The target was a universal stress protein from Streptomyces.

Target sequence: MIVLGSRKLSARQELFTAASVALPVTAHAHCPVVVVREWEHTVVAEPYLVVGVDGSPASQAAVDFAFEEAELRGAQVRALSVWQRPLLGVLDEEKALGECRETLYEAVAGRRESHPDVALHHEVMTGHPVEVLVRESQHALALVTGTRGLGGFAGMLLGSVSQGALHHAQCPVVTVPARDDRPSPPPH

Starting binder sequence: HKKKKEKYFFVKGTRKRKGGESLPFLVFFFPPNDDDDDDEVLERIKRFLRRFFGKRLESFRVFQ

All structures and binding effects described here were predicted by computation, and none was measured.

The first round changed the binder's tyrosine 8 to phenylalanine and phenylalanine 28 to leucine. Tyr8, in a loop, had rested on target Val21, while Phe28, in the second strand, had covered target Val21, Ala22, Val25, Val33 and Val35. Predicted affinity was essentially unchanged, and the starting design was retained. Phe8 still met Val21, and Leu28 kept Ala22, Val25, Val35 and the backbone hydrogen bonds to target Val34 and Val36. This greasy patch apparently did not require a ring at binder position 28.

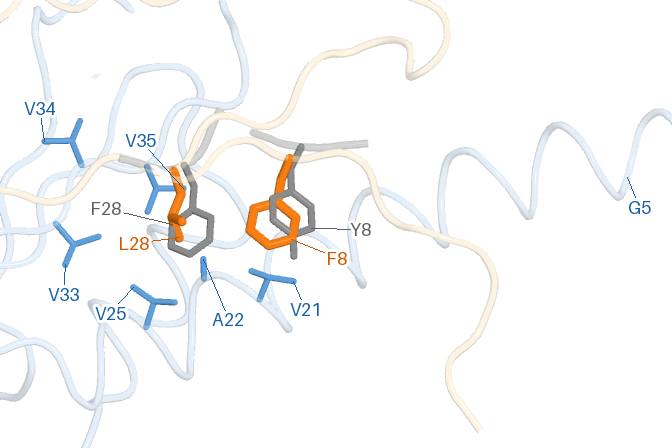
Phenylalanine 28 to leucine and tyrosine 8 to phenylalanine, with old side chains in gray, new ones in orange and target residues, including Val21, Val25 and Val35, in blue. Each close-up shows one of several predicted models, with close polar atoms joined by dashes; the text follows the consensus of the predictions, so the two can differ.

Round two replaced lysine 4 with arginine and leucine 26 with threonine. Lys4 had no stable partner, but Leu26 had lain against target Cys31 and Val33, its backbone hydrogen-bonded to target Pro32 and Val34. The calculation disfavored the pair. No reliable binding arrangement emerged, perhaps because the smaller, more polar threonine covered those nonpolar residues poorly.

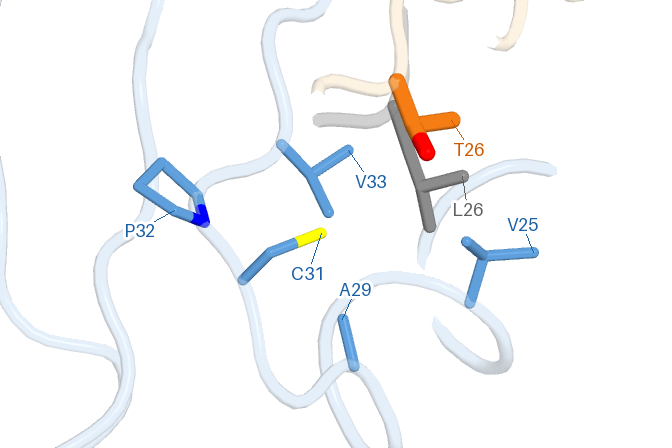
Leucine 26 to threonine beside target Cys31, Pro32 and Val33.

In round three, the replacements were phenylalanine 25 to glutamine and arginine 56 to glycine. Phe25, in the second strand, had only grazed target Cys31 and Pro32, and the loop residue Arg56 had leaned on target Leu72. Predicted affinity decreased sharply. The binder could not be placed with confidence, and the modest original contacts did not explain so large a loss.

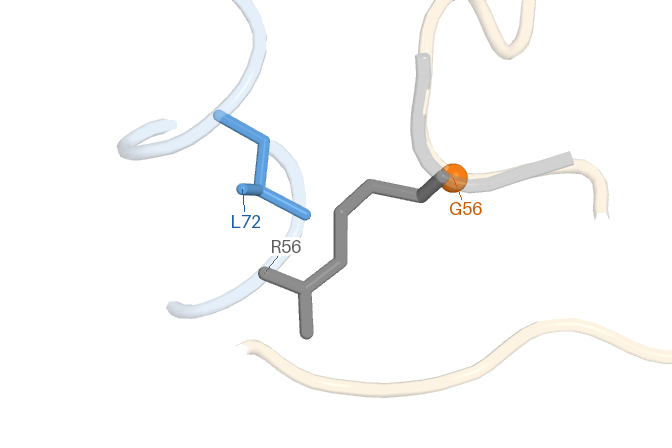
Arginine 56 to glycine near target Leu72, with the variant overlaid on the earlier pose.

Round four combined glutamate 21 to valine, phenylalanine 25 to valine and arginine 44 to lysine. Glu21 had lacked a lasting contact, Phe25 had skimmed the target, and Arg44, in the helix, had touched target Trp39. The modelled interaction got weaker. Lys44 kept Trp39 and Val25 on the binder paired with target Met1, but the binder shifted and its Phe30 left target Ala18. That displacement may have outweighed the new contact.

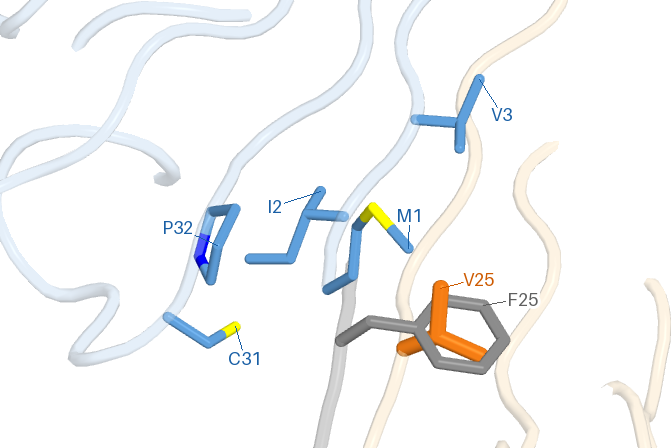
Phenylalanine 25 to valine with target Met1, Cys31 and Pro32.

Round five changed phenylalanine 28 to valine, proline 31 to arginine and isoleucine 45 to valine. Phe28 had filled the patch around target Val25, while Pro31 and Ile45 had both met target Trp39. Predicted affinity decreased. In a shifted pose, Val45 still reached Trp39, Arg31 found no regular partner, and Val28 kept its backbone bonds but none of its side-chain packing. Valine was probably too short for a patch that leucine could reach.

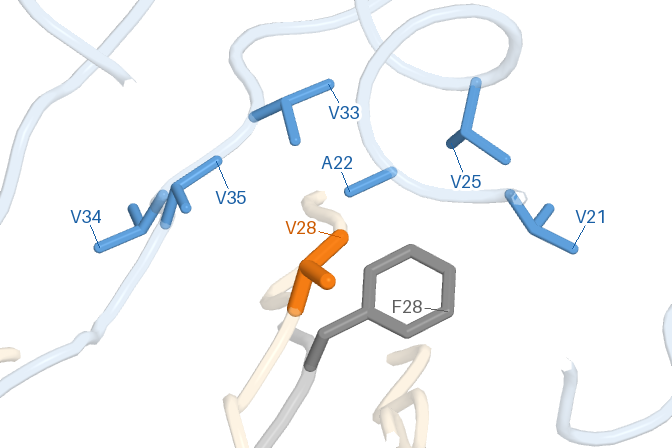
Phenylalanine 28 to valine facing target Ala22, Val25 and Val35.

Glutamate 21 to lysine and phenylalanine 25 to histidine made up round six. Glu21 had made no persistent contact, and Phe25 had brushed target Cys31 and Pro32. The calculation strongly disfavored this variant and gave no dependable pose. Since each variant lacking Phe25 had fared badly, its ring may have supported the binder's own fold, although it was never replaced alone.

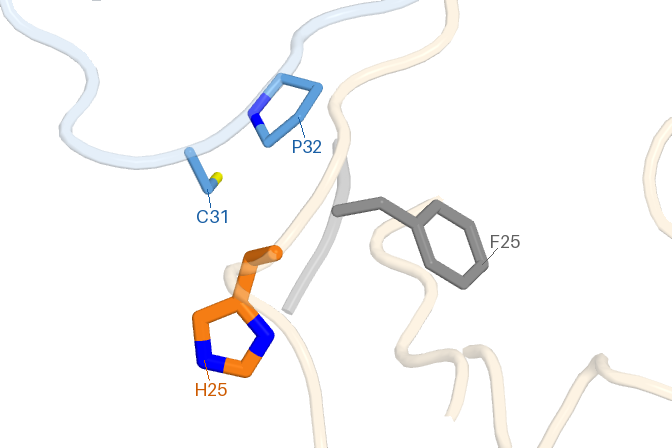
Phenylalanine 25 to histidine near target Cys31 and Pro32, overlaid on the earlier pose.

Round seven brought arginine 15 to phenylalanine, phenylalanine 28 to leucine and proline 32 to lysine. Arg15, in the first strand, had formed a salt bridge with target Glu69, Phe28 had occupied the nonpolar patch, and the binder's Pro32 had rested on target Trp39. Predicted affinity increased greatly, and all three replacements were carried forward in the best design so far.

The binder settled into a different pose. Phe15 met target Pro32, Leu28 contacted target Val21, Ala22, Val25 and Val35, and Lys32 lay against target Glu38 and Trp39, with a backbone hydrogen bond to Glu38. Binder Phe29, Phe30 and Arg44 also engaged Glu38, while several Trp39 contacts disappeared. A new backbone bond from Phe30 to Glu38 extended the strand pairing, a plausible source of the gain that could not be credited to any one replacement.

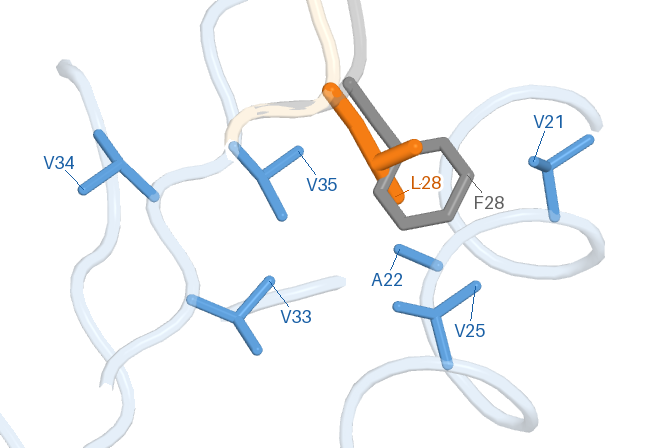
Phenylalanine 28 to leucine among target Val21, Ala22, Val25 and Val35.

Round eight tried lysine 18 to asparagine, lysine 32 to glutamate and phenylalanine 48 to tyrosine. Lys18 had formed a salt bridge with target Glu71, Lys32 had held Glu38 and Trp39, and Phe48, in the helix, had covered target Val34 and Val36. The modelled interaction stayed about level, so nothing was adopted. Asn18 lost the bridge and Tyr48 kept only Val36, but Glu32 preserved its predecessor's contacts. Positive charge therefore seemed dispensable at binder position 32.

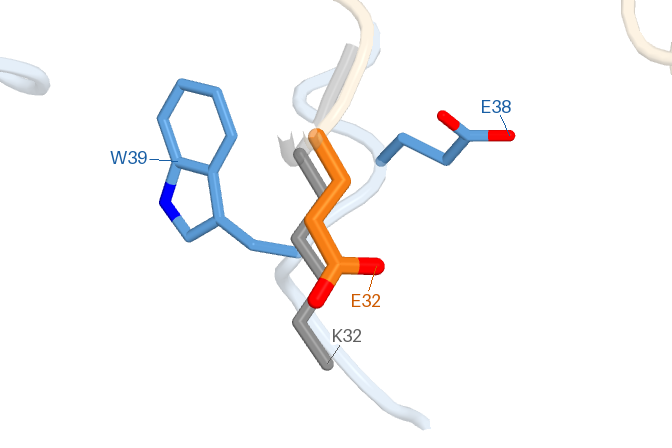
Lysine 32 to glutamate beside target Glu38 and Trp39.

In round nine, phenylalanine 52 became isoleucine, phenylalanine 53 became tyrosine and arginine 56 became asparagine. Phe52, in the helix, had nestled against target Val34, Phe65, Glu69 and Val174. Phe53 had grazed target Leu72, and Arg56 had bridged to target Glu68 and Glu69. Predicted affinity decreased steeply. Ile52 and Tyr53 made only glancing contacts, and Asn56 rested on Leu72 without salt bridges. Losing both aromatic packing and charge pairing probably contributed.

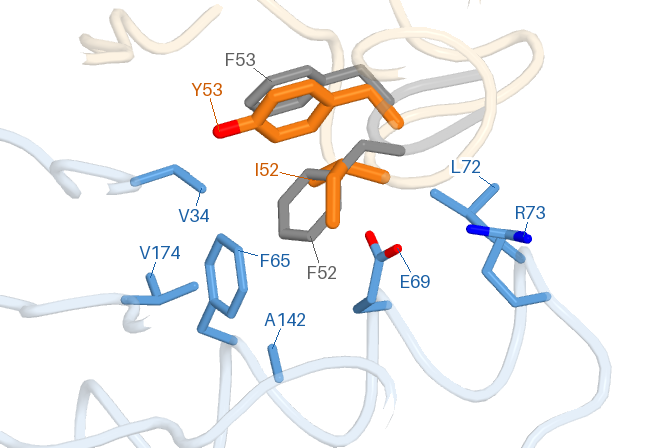
Phenylalanine 52 to isoleucine and phenylalanine 53 to tyrosine near target Val34, Phe65, Glu69 and Leu72.

Round ten changed tyrosine 8 to aspartate, leucine 28 to glutamate and phenylalanine 52 to lysine. The originals had covered target Val21, the patch around Val25, and the surface by Val34 and Phe65, respectively. The modelled interaction got much weaker, with no trustworthy pose. Burying charges against largely nonpolar surfaces costs them their surrounding water, which likely accounted for the loss.

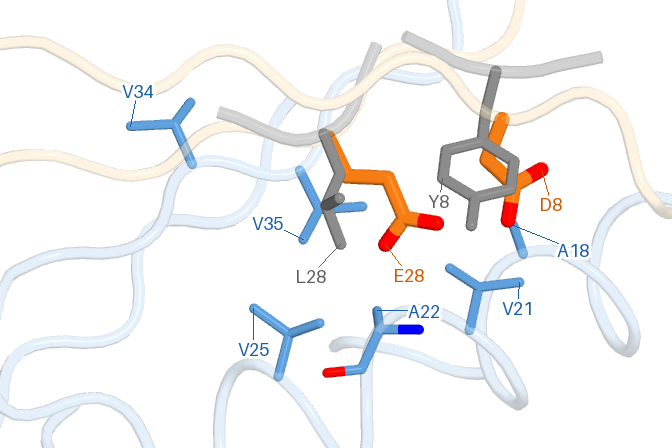
Leucine 28 to glutamate and tyrosine 8 to aspartate near target Val21, Val25 and Val35, overlaid on the earlier pose.

Round eleven introduced phenylalanine 15 to isoleucine, arginine 17 to serine and proline 31 to serine. Phe15 had touched target Pro32, Arg17 had paired with target Glu68 despite the nearby positive Arg179, and Pro31 had skimmed target Glu38 and Trp39. The combination was heavily disfavored by the calculation. Ile15 and Ser17 lost touch with the target, and Ser31 only brushed Trp39. The binder shifted, gaining other Trp39 contacts but losing those from Pro24 to target Cys31, Leu26 to target Pro32 and Leu28 to target Val25. The first strand may have helped keep the second seated.

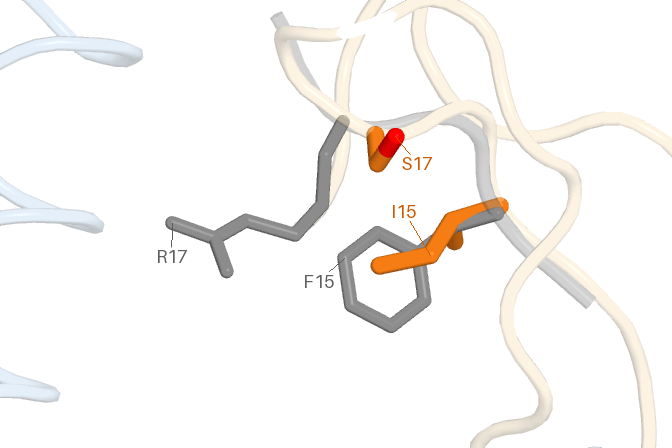
Arginine 17 to serine and phenylalanine 15 to isoleucine, with the old binder overlaid on the new pose and no target residue near enough to draw.

Phenylalanine 29 to valine and phenylalanine 52 to isoleucine were paired in round twelve. Phe29 had lain on target Val36 and Glu38, and Phe52 on the surface around target Val34 and Phe65. Predicted affinity showed a large decrease, and the binder's placement became uncertain. The smaller side chains presumably could not cover what the rings had, consistent with the earlier Ile52 variant.

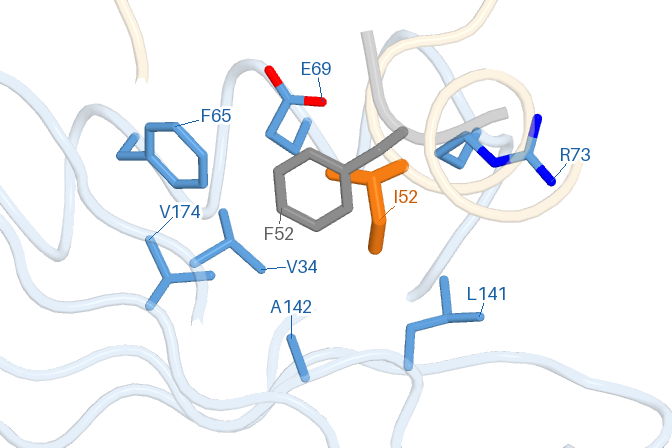
Phenylalanine 52 to isoleucine near target Val34, Phe65, Glu69 and Val174.

Round thirteen changed leucine 28 back to phenylalanine and lysine 32 to glutamate. Leu28 had touched target Val21, Ala22, Val25 and Val35, and Lys32 had engaged target Glu38 and Trp39. The modelled interaction became far weaker. Phe28 met Val33 instead of Val35, while Glu32 lost Trp39 and the hydrogen bond to Glu38. Because Glu32 had been tolerated in round eight, the bulkier ring may have suited this pose poorly, though the two effects were not separated.

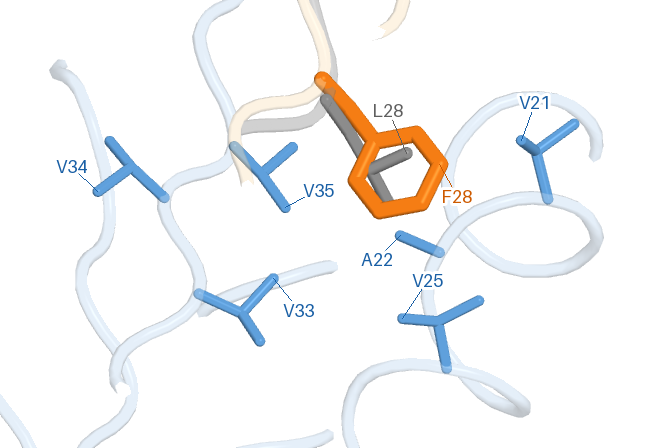
Leucine 28 to phenylalanine among target Val21, Val25, Val33 and Val35.

In round fourteen, the replacements were tyrosine 8 to glutamate, leucine 26 to arginine and phenylalanine 48 to leucine. Tyr8 had contacted target Val21, Leu26 target Cys31 and Val33, and Phe48 target Val34 and Val36. The calculation disfavored them by a wide margin. Glu8 stayed on Val21, but Arg26 lost Val33, Leu48 lost Val34, and binder Phe30 left target Val35. The strand's backbone bonds at position 26 survived, suggesting that they could not compensate for thinner packing and charges on nonpolar surfaces.

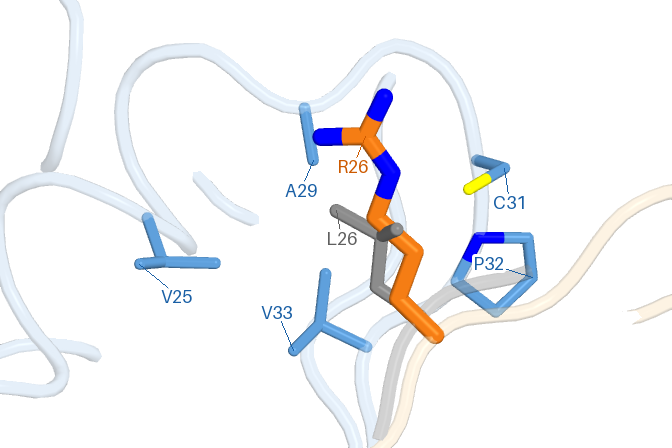
Leucine 26 to arginine beside target Cys31 and Val33.

Round fifteen changed leucine 26 to isoleucine and leucine 42 to valine. Leu26 had rested on target Cys31 and Val33, whereas Leu42, in the helix, had no regular target contact. Predicted affinity increased, and this became the best design so far, with both replacements kept. Ile26 preserved the packing and backbone bonds and added target Val25, while Val42 still had no partner. Isoleucine probably helped by combining a strand-friendly branched shape with more nonpolar bulk than threonine, though an indirect effect of Val42 remained possible.

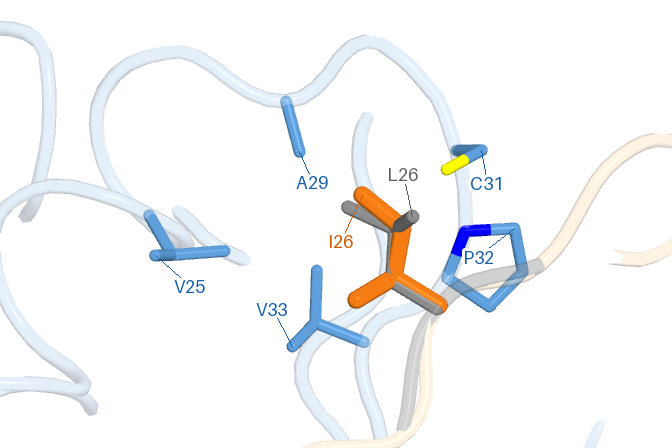
Leucine 26 to isoleucine against target Val25, Cys31 and Val33.

Round sixteen involved phenylalanine 10 to leucine, lysine 18 to arginine and lysine 32 to tyrosine. Phe10 had brushed target Val25, Lys18 had paired with target Glu71, and Lys32 had held target Glu38 and Trp39. The calculation showed no real preference, and the replacements were not retained. Leu10 lost contact, Arg18 traded the salt bridge for a hydrogen bond to the backbone of target Ser114, and Tyr32 kept the old contacts while adding target Arg7. These peripheral positions appeared to accept varied chemistry.

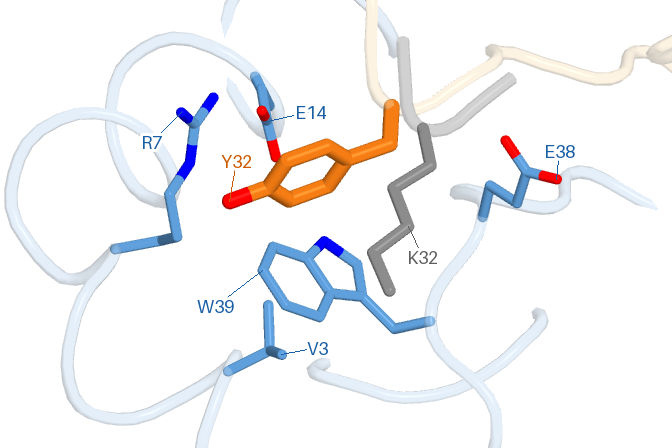
Lysine 32 to tyrosine with target Arg7, Glu38 and Trp39.

Round seventeen changed phenylalanine 15 to proline and proline 31 to glutamate. In the best design so far, these had only lightly touched target Phe65 and Glu38, respectively. Predicted affinity decreased markedly, and no convincing pose was found. Proline lacks a backbone hydrogen-bond donor and may have disrupted the first strand, while Glu31 may have been repelled by target Glu38.

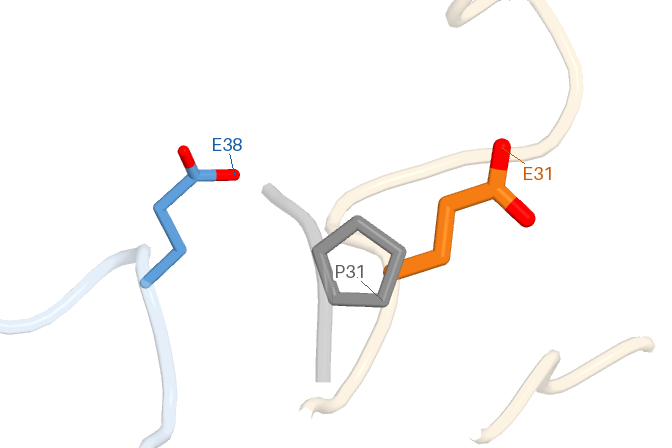
Proline 31 to glutamate near target Glu38, overlaid on the earlier pose.

The best design overall came from round fifteen. It carried Phe15, Ile26, Leu28, Lys32 and Val42, and the calculation, which modelled its interface with confidence, strongly favored it over the start.

Final binder sequence: HKKKKEKYFFVKGTFKRKGGESLPFIVLFFPKNDDDDDDEVVERIKRFLRRFFGKRLESFRVFQ

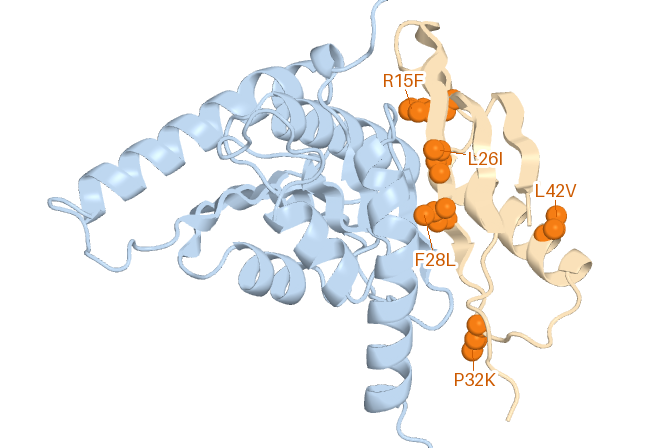
The final complex, with the target in pale blue, the binder in pale orange and side chains differing from the start as orange spheres.

For this target, the predictions favored a binder strand whose positions 26, 28 and 30 paired through the backbone with target Pro32, Val34, Val36 and Glu38. Its side chains were best kept nonpolar: isoleucine at 26 for target Val25, Cys31 and Val33, leucine at 28 for Ala22, Val25, Val33 and Val35, and phenylalanine at 30 for Ala18, Val21 and Val35. Aromatic rings at binder positions 29, 48 and 52 covered target Val34, Val36 and Phe65, and another at 8 covered Val21. Around this core, binder Arg17, Arg44 and Arg56 paired with target Glu68, Glu38 and Glu69, while positions 18 and 32 tolerated variety.

Although replacements were always tested together, the predictions argued against polar or charged side chains at binder positions 8, 26 and 28, and against valine at 28 or shrinking the rings at 29, 48 and 52. They also favored keeping Phe15, Phe25 and Pro31, despite how little these touched the target.